Scientist: Which surface of the target does this binder cover?

Colleague: A mostly helical face of a STAS/SEC14 domain-containing protein from Xanthomonadaceae, where nonpolar side chains lie among charged ones. Every structure and outcome here is a computed prediction, untested by experiment.

Scientist: The target sequence is: MAHQIIVGPEFVEVVHTGEVRYADRVSALAALKAESVSERLPVLINFLDASLVVGREDREPDDQARVDYMARAIIDQFFCHRGVAMVGISSLDAKPAATAALVRNIPFQVFERREQAVVWLANLG

The 90-residue minibinder, our first parent sequence, is: SLKSLDVEEIKEKLKERIEKIKELAEKLSGKDVDDDDAERLVKANYNVFRILDRLENGEDVDEDLVDQVMNDSEDDVEALEELVEKLKKR

Predicted complex (target, then binder):
């Protein structure tokens, strides 16, 4: 439902809150792309205060179309060359982003704690 | 639905497919891969992972769905292997 984009001096943070559906993640990525500074900064995507809605939609015939849109959105949005960190998401749910980042040669990692992600982003060199 | 003996064999096949797709992603990393090919790779990897995850959690998965995912990802791997060879020659 809700996301907030926080532009900091060292990274841009996308903070999700409440129930986060597939479309909400796509909307947040589109908003991130609209931030021109994100092309020069690494990105932290934060689900710690969010409840990801993963379930029947991922297993129904229409789920493939959602996977297609998410994959395309991630590929299209990962033009930031500095890196992407995620917190508050499982490795499975982050897999499309991780694979897209690998293909695009963009540093990517999922962390348990926000502090770990912040340190990692600061050291991306 | 799948029988229990078939489940362990299928999990191993899915794990092998995932490792192959990861290998292809590593070979394509930083190459001039267009968005359609990148999407193909991302979708193949995720679709295989979803089935493996369901089986690891003891969920009953339709045998026809497993077959479809394995056949589709086999086609995807073949296409991506050709892409790797094409990009090596540049």
């Amino acid at each position: 439902m809700a996301h907030q984009i926080i532009v900091g001096p060292e990274f841009v943070e996308v903070v999700h809150t409440g129930e986060v559906r597939y479309a909400d993640r796509v909307s947040a990525l589109a908003a991130l792309k609209a931030e021109s500074v994100s092309e020069r900064l690494p990105v932290l995507i934060n689900f710690l205060d969010a409840s990801l809605v993963v379930g029947r939609e991922d297993r129904e015939p229409d789920d493939q179309a959602r996977v297609d849109y998410m994959a395309r959105a991630i590929i299209d949005q990962f033009f930031c060359h500095r890196g992407v960190a995620m917190v508050g998401i499982s490795s499975l749910d982050a897999k499309p982003a991780a694979t897209a980042a690998l293909v695009r040669n963009i540093p990517f990692q999922v962390f348990e704690r926000r502090e770990q992600a912040v340190v990692w982003l600061a050291n991306l060199g | 639905s799948l029988k229990s003996l078939d489940v362990e064999e299928i999990k191993e096949k899915l794990k092998e497919r995932i490792e192959k797709i990861k290998e292809l992603a590593e070979k394509l990393s930083g190459k001039d891969v267009d968005d359609d090919d990148a999407e193909r790779l991302v979708k193949a990897n995720y679709n295989v992972f979803r089935i493996l995850d369901r089986l690891e959690n003891g969920e009953d998965v339709d045998e026809d769905l497993v077959d479809q995912v394995m056949n589709d990802s086999e086609d995807d791997v073949e296409a991506l292997e050709e892409l790797v060879e094409k990009l090596k020659k540049r």

The first round gives the binder proline in place of Glu39, which salt-bridges target Arg72, and glutamine in place of Arg54, which lies against target Arg59. Does that help, hurt or do neither?

Colleague: It hurts predicted binding. Pro39 touches target Ala71, Arg72 and Ile75, and Gln54 grazes target Arg56, but binder positions 39 and 43 lose their salt bridges. Proline may also strain the binder's second helix.

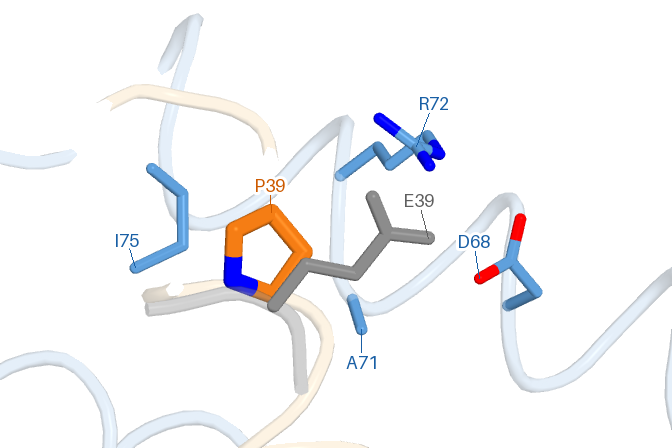
Proline in place of Glu39 near target Ala71, Arg72 and Ile75, with the old side chain gray, the new orange and target residues blue. In every panel, a dashed line is a polar contact in that particular model; only those that persist from model to model count as bonds in the text.

Scientist: Binder Ala25 rests on target Leu102, which binder Glu26 grazes, and Tyr46 contacts target Val67 and Pro96. Does affinity improve with phenylalanine in place of both Ala25 and Tyr46, and alanine in place of Glu26?

Colleague: No, predicted affinity drops sharply. No reliable pose emerges, so contacts cannot identify the cause.

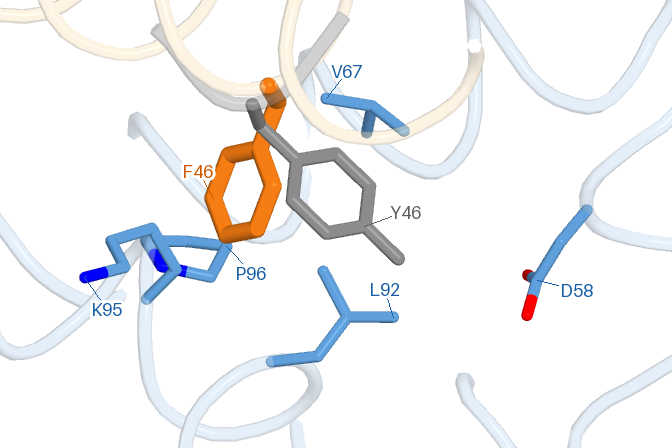
Phenylalanine in place of Tyr46, overlaid on the parent's pose near target Val67 and Pro96.

Scientist: Would leucine in place of Asp34, which brushes target Arg104, be worth keeping with tyrosine in place of Leu41, which meets target Val103?

Colleague: No, modelled binding declines steeply, and the binder's placement becomes uncertain. Tyrosine may be too bulky beside target Val103.

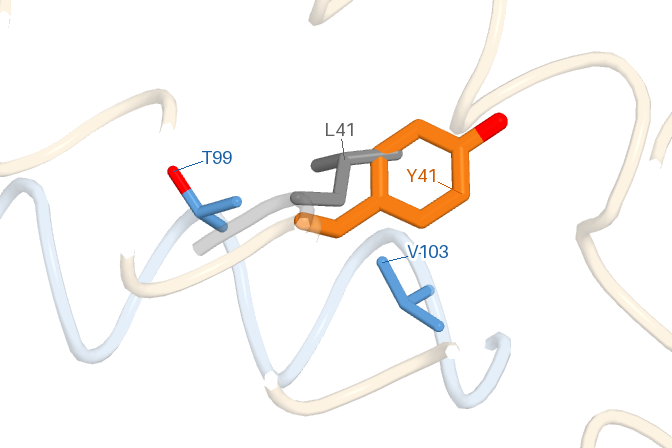
Tyrosine in place of Leu41, near target Thr99 and Val103.

Scientist: Take glutamate in place of Asp36, which pairs with target Arg72, and glutamine in place of both Asn45, hydrogen-bonded to target Thr99, and Glu59, which has no steady partner. Would binding rise or fall?

Colleague: It is expected to fall. Gln45 keeps the hydrogen bond and reaches target Lys95 and Pro96, while Gln59 skims target Arg56. Glu36 loses the salt bridge, which may outweigh those additions.

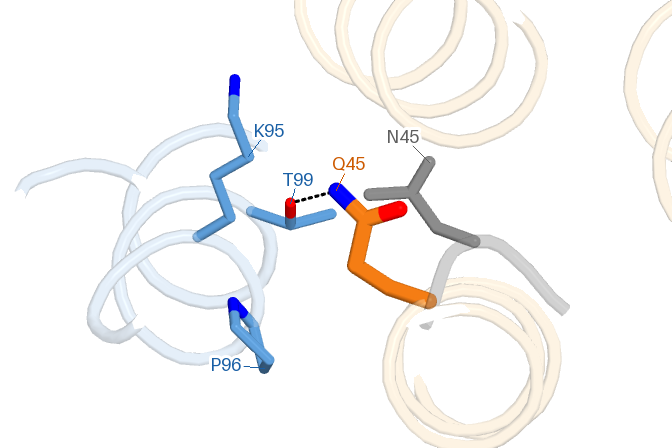
Glutamine in place of Asn45, near target Lys95, Pro96 and Thr99.

Scientist: Binder Asp35 bridges target Arg72 and Arg104, while Val42 sits among target Ala71, Pro96, Thr99 and Ala100. What's the likely effect of tryptophan in place of Asp35, with leucine in place of both Val42 and Tyr46, the neighbor of target Val67?

Colleague: A large predicted loss, without a dependable pose. Removing the charge and crowding a snug site could both contribute.

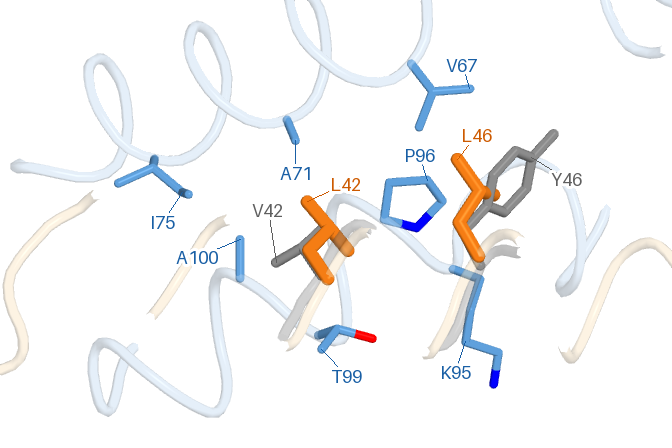
Leucine in place of Val42 and Tyr46, overlaid on the parent's pose near target Val67, Ala71 and Pro96.

Scientist: Rate aspartate in place of Ser29, which hydrogen-bonds to target Leu102's backbone, plus glutamate in place of Asp35 and lysine in place of Glu39, both partners of target Arg72.

Colleague: They hurt badly in the prediction, leaving no trustworthy arrangement. Lysine beside that target arginine plausibly brings repulsion, though no edit is isolated.

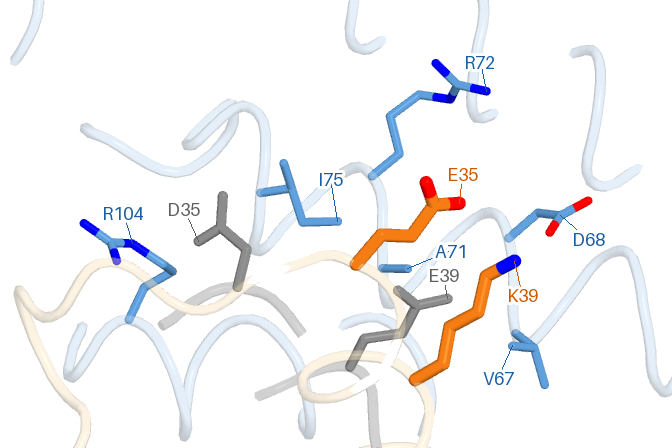
Lysine in place of Glu39 and glutamate in place of Asp35, near target Asp68, Arg72 and Arg104.

Scientist: Does affinity improve with isoleucine in place of Leu41, against target Val103, and threonine in place of Asn45, bonded to target Thr99?

Colleague: No, computed affinity drops. Ile41 keeps its contact, but Thr45 only brushes target Lys95 and Thr99. Threonine may be too short to make the hydrogen bond.

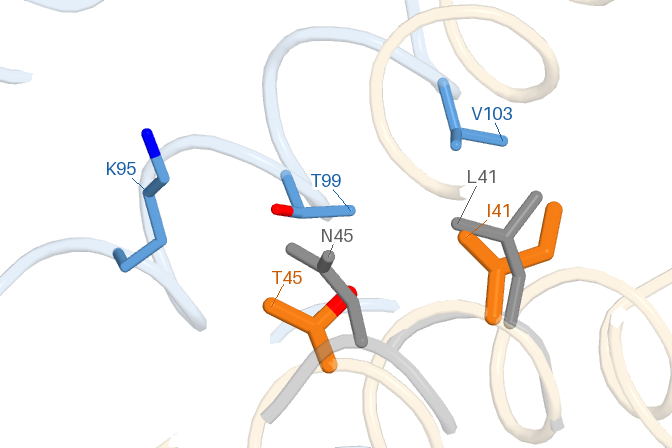
Threonine in place of Asn45 and isoleucine in place of Leu41, near target Lys95, Thr99 and Val103.

Scientist: Is isoleucine in place of Tyr46, which covers target Val67 and Pro96, worth adopting with glutamine in place of the unpartnered Glu59?

Colleague: No, predicted binding declines. Ile46 adds target Ala71 and Gln59 grazes target Arg56, but binder Val42 loses target Pro96 and Thr99. Branching near the backbone perhaps disturbs the neighboring packing.

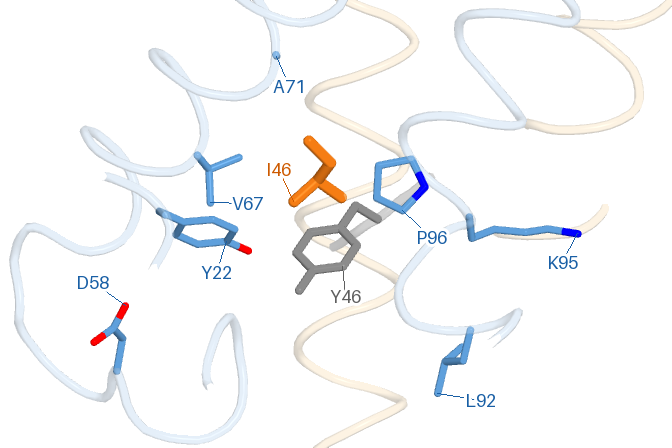
Isoleucine in place of Tyr46, near target Val67, Ala71 and Pro96.

Scientist: Would binding rise or fall with asparagine in place of Asp36, paired with target Arg72, and leucine in place of Val42, nestled against target Ala71 and Ala100?

Colleague: It is expected to fall a long way, with no convincing pose. Neutral asparagine cannot form the salt bridge, and leucine may again be too large.

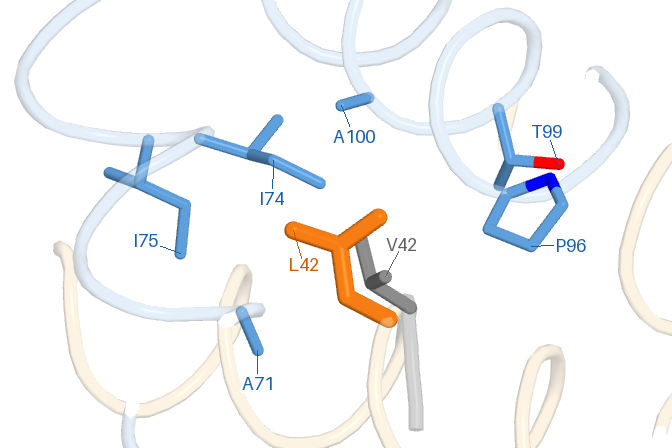
Leucine in place of Val42, near target Ala71, Pro96, Thr99 and Ala100.

Scientist: Consider methionine in place of Tyr46, against target Val67 and Pro96, and valine in place of Phe49, which leans on target Leu92 and Lys95. What's the likely effect?

Colleague: A predicted gain in binding, so this becomes the parent sequence. Met46 keeps target Val67 and Pro96 and adds Tyr22, Met70 and Ala71. Val49 meets target Leu92 and Pro96, though binder Asn45 loses its hydrogen bond. Flexible, unbranched methionine seems to fit this nonpolar patch better than rings or branched chains, but valine may share the credit.

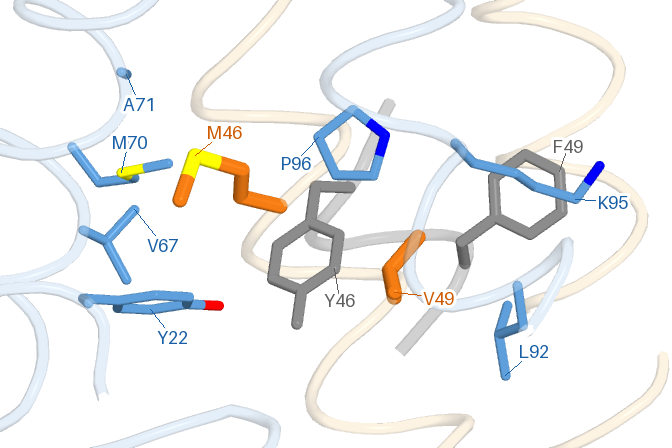
Methionine in place of Tyr46 and valine in place of Phe49, near target Tyr22, Met70, Leu92 and Pro96.

Scientist: Binder Val33 holds target Val103 and Arg104, while Glu39 and Arg50 salt-bridge target Arg72 and Asp63 respectively. Rate leucine in place of Val33, aspartate in place of Glu39 and alanine in place of Arg50.

Colleague: They hurt modelled binding severely. Asp39 keeps its bridge, but Leu33 only skims its partners, Ala50 has no steady contact, and binder Asp36 loses its bridge. Both ends of the interface seem to loosen.

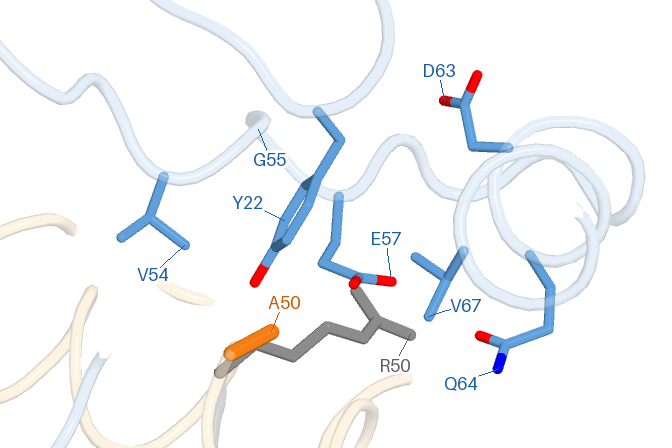
Alanine in place of Arg50, near target Asp63 and Val67.

Scientist: Does affinity improve with phenylalanine in place of Ala25, on target Leu102, and glutamine in place of Asn45, now against target Pro96?

Colleague: No, predicted affinity plunges and the pose is uncertain. Both rounds with Phe25 end this way, suggesting that this spot on the binder's first helix lacks room for a ring.

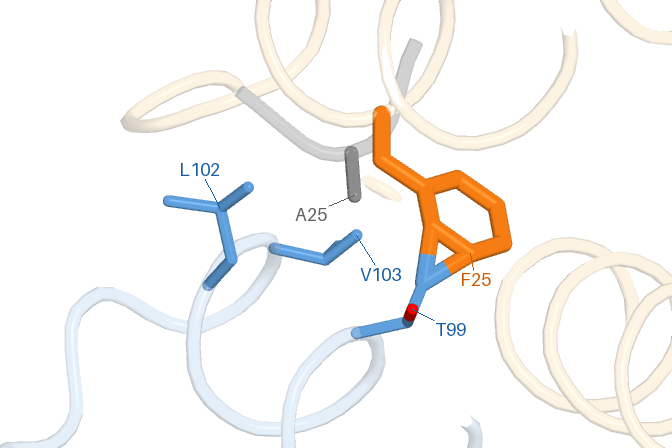
Phenylalanine in place of Ala25, near target Thr99, Leu102 and Val103.

Scientist: In the binder's loop, Ser29 bonds to target Leu102 and Val33 rests on target Val103. Would tyrosine in place of Ser29 and glutamate in place of Val33 be worth keeping?

Colleague: No, computed binding declines greatly, with no reliable placement. A charge against nonpolar target Val103 could be costly, as could tyrosine's rigid bulk.

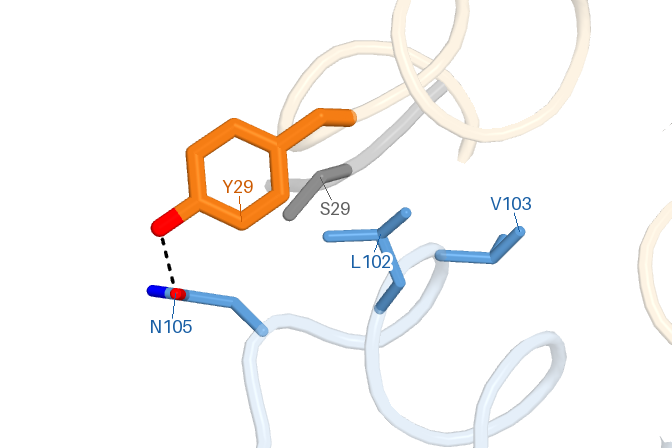
Tyrosine in place of Ser29, near target Leu102, Val103 and Asn105.

Scientist: Take lysine in place of Ser29, beside target Leu102, alanine in place of Glu39, paired with target Arg72, and threonine in place of Leu65, off the interface in the third helix. Would they raise or lower binding?

Colleague: Raise it, the prediction says, and all three enter the parent sequence. Lys29 lies along target Leu102 and Asn105, Ala39 touches target Arg72, and Thr65 remains unpartnered. Binder Asn45 now hydrogen-bonds to target Thr99 and the backbone of Lys95. Small, helix-friendly alanine may let the second helix settle despite lost salt bridges, but the edits' shares are unknown.

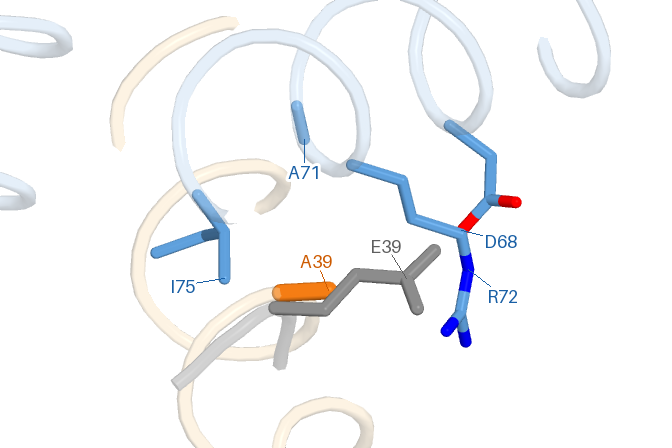
Alanine in place of Glu39, near target Asp68, Arg72 and Ile75.

Scientist: Binder Lys43 lies on target Val67 and Asp68, and Arg50 meets target Gly55 and Asp63. What's the likely effect of tyrosine in place of Lys43 and asparagine in place of Arg50?

Colleague: A large loss in predicted binding. Tyr43 keeps those partners and hydrogen-bonds to target Gln64, while Asn50 trades the salt bridge for contact with target Val54. These contacts alone don't explain so steep a drop.

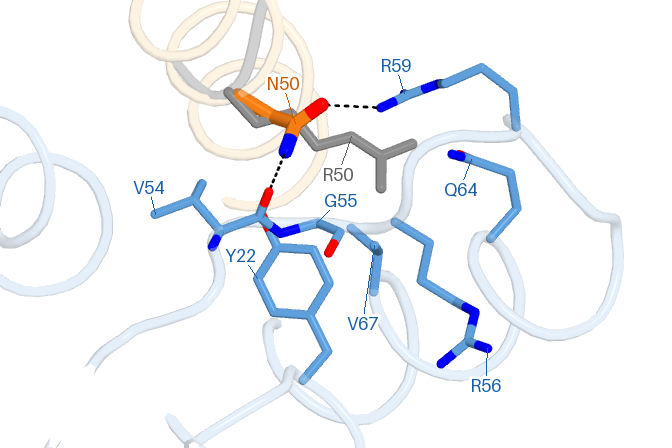
Asparagine in place of Arg50, near target Val54 and Gly55.

Scientist: Rate asparagine in place of Arg50, the partner of target Asp63, this time with methionine in place of Leu28, which grazes target Val103.

Colleague: Neutral in the prediction, so the parent sequence stays. Met28 settles on target Val103, Asn50 brushes target Val54 and Arg59, and the binder's first loop loses contacts. Binder Glu59 gains a salt bridge to target Arg59, perhaps compensating. That casts suspicion on Tyr43 in the previous round.

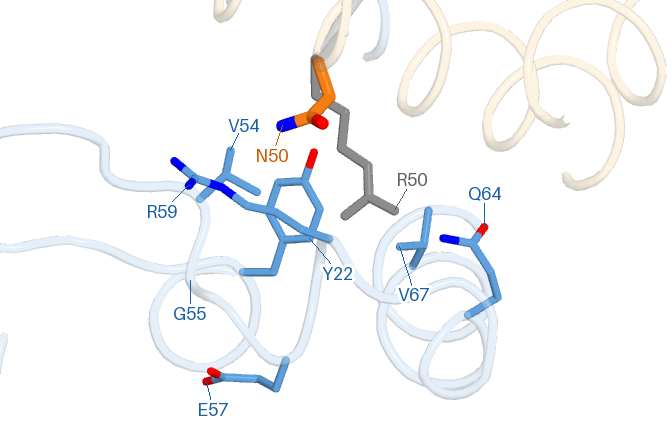
Asparagine in place of Arg50, near target Val54, Gly55 and Arg59.

Scientist: Does affinity improve with leucine in place of Ala38, which touches target Ile75, and glutamate in place of Asp60, which has no steady partner?

Colleague: No, modelled affinity is steady. Leu38 adds target Val103 and Arg104, while Glu60 stays unengaged. There seems to be room for leucine, but little reward.

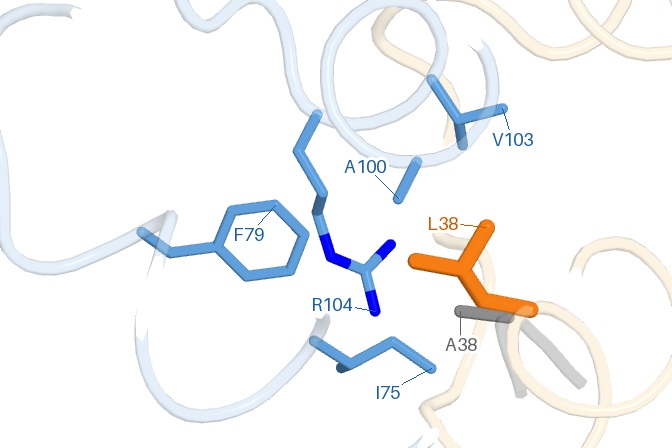
Leucine in place of Ala38, near target Ile75, Val103 and Arg104.

Scientist: Is leucine in place of Ala38, by target Ile75, worth keeping with asparagine in place of Arg50, bridged to target Asp63, and lysine in place of the unpartnered Asn57?

Colleague: Not especially; predicted binding barely changes. Leu38 again reaches target Val103 and Arg104, Asn50 skims target Val54 and Arg59, and Lys57 finds no partner. The Arg50 bridge looks dispensable here.

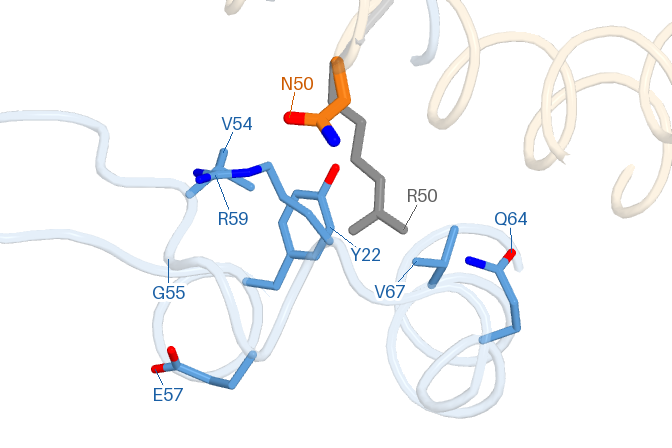
Asparagine in place of Arg50, near target Val54, Arg59 and Gln64.

Scientist: Would binding rise or fall with leucine in place of Ala38, on target Ile75, and methionine in place of Lys43, on target Val67 and Asp68?

Colleague: Neither; it is expected to stay about level. Leu38 makes the same additions, and Met43 keeps lysine's partners. A slender, flexible chain may matter more there than charge.

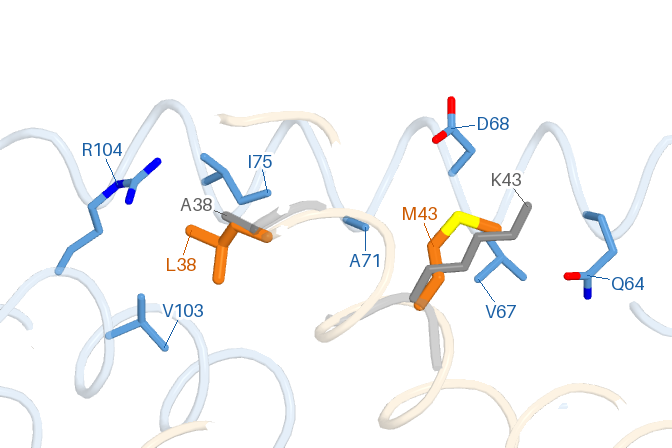
Methionine in place of Lys43 and leucine in place of Ala38, near target Val67, Asp68, Ile75 and Val103.

Scientist: Which design is best overall?

Colleague: The parent sequence carrying Lys29, Ala39, Met46, Val49 and Thr65, predicted to bind far better than the start, with a confidently modelled interface: SLKSLDVEEIKEKLKERIEKIKELAEKLKGKDVDDDDAARLVKANMNVVRILDRLENGEDVDEDTVDQVMNDSEDDVEALEELVEKLKKR

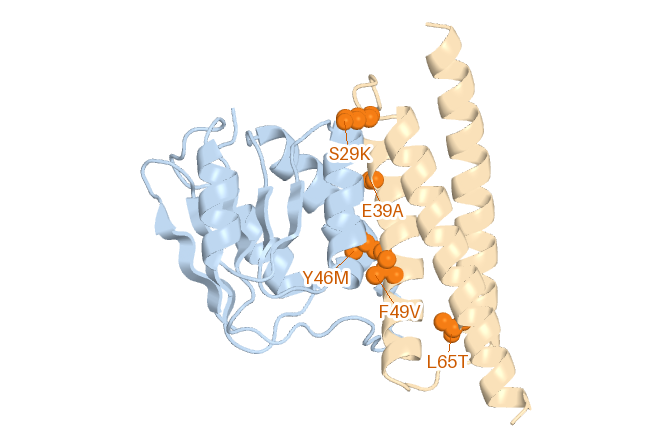
The final complex, with the target pale blue, the binder pale orange and side chains that differ from the start as orange spheres.

Scientist: What does this target want from a binder?

Colleague: Edits come in groups, so each preference is an inference. The predictions favor a second helix carrying most of the interface: compact Val42 against target Ala71 and Ala100, flexible Met46 reaching target Tyr22 and Met70, and Val49 on target Leu92. They favor Asn45 for hydrogen bonding, Asp35 and Asp36 facing target Arg104 and Arg72, and alanine at binder position 39. Around target Leu102 and Val103, they favor the binder's small Ala25, flexible Lys29 and nonpolar Val33.

Leucine at binder position 38, methionine at 43 and asparagine at 50 can be tolerated. The predictions argue against aromatic rings at 25, 29, 35, 41 and 43, glutamate or leucine at 33, proline or lysine at 39, leucine at 42, branched chains at 46, and replacing Asp36 or Asn45.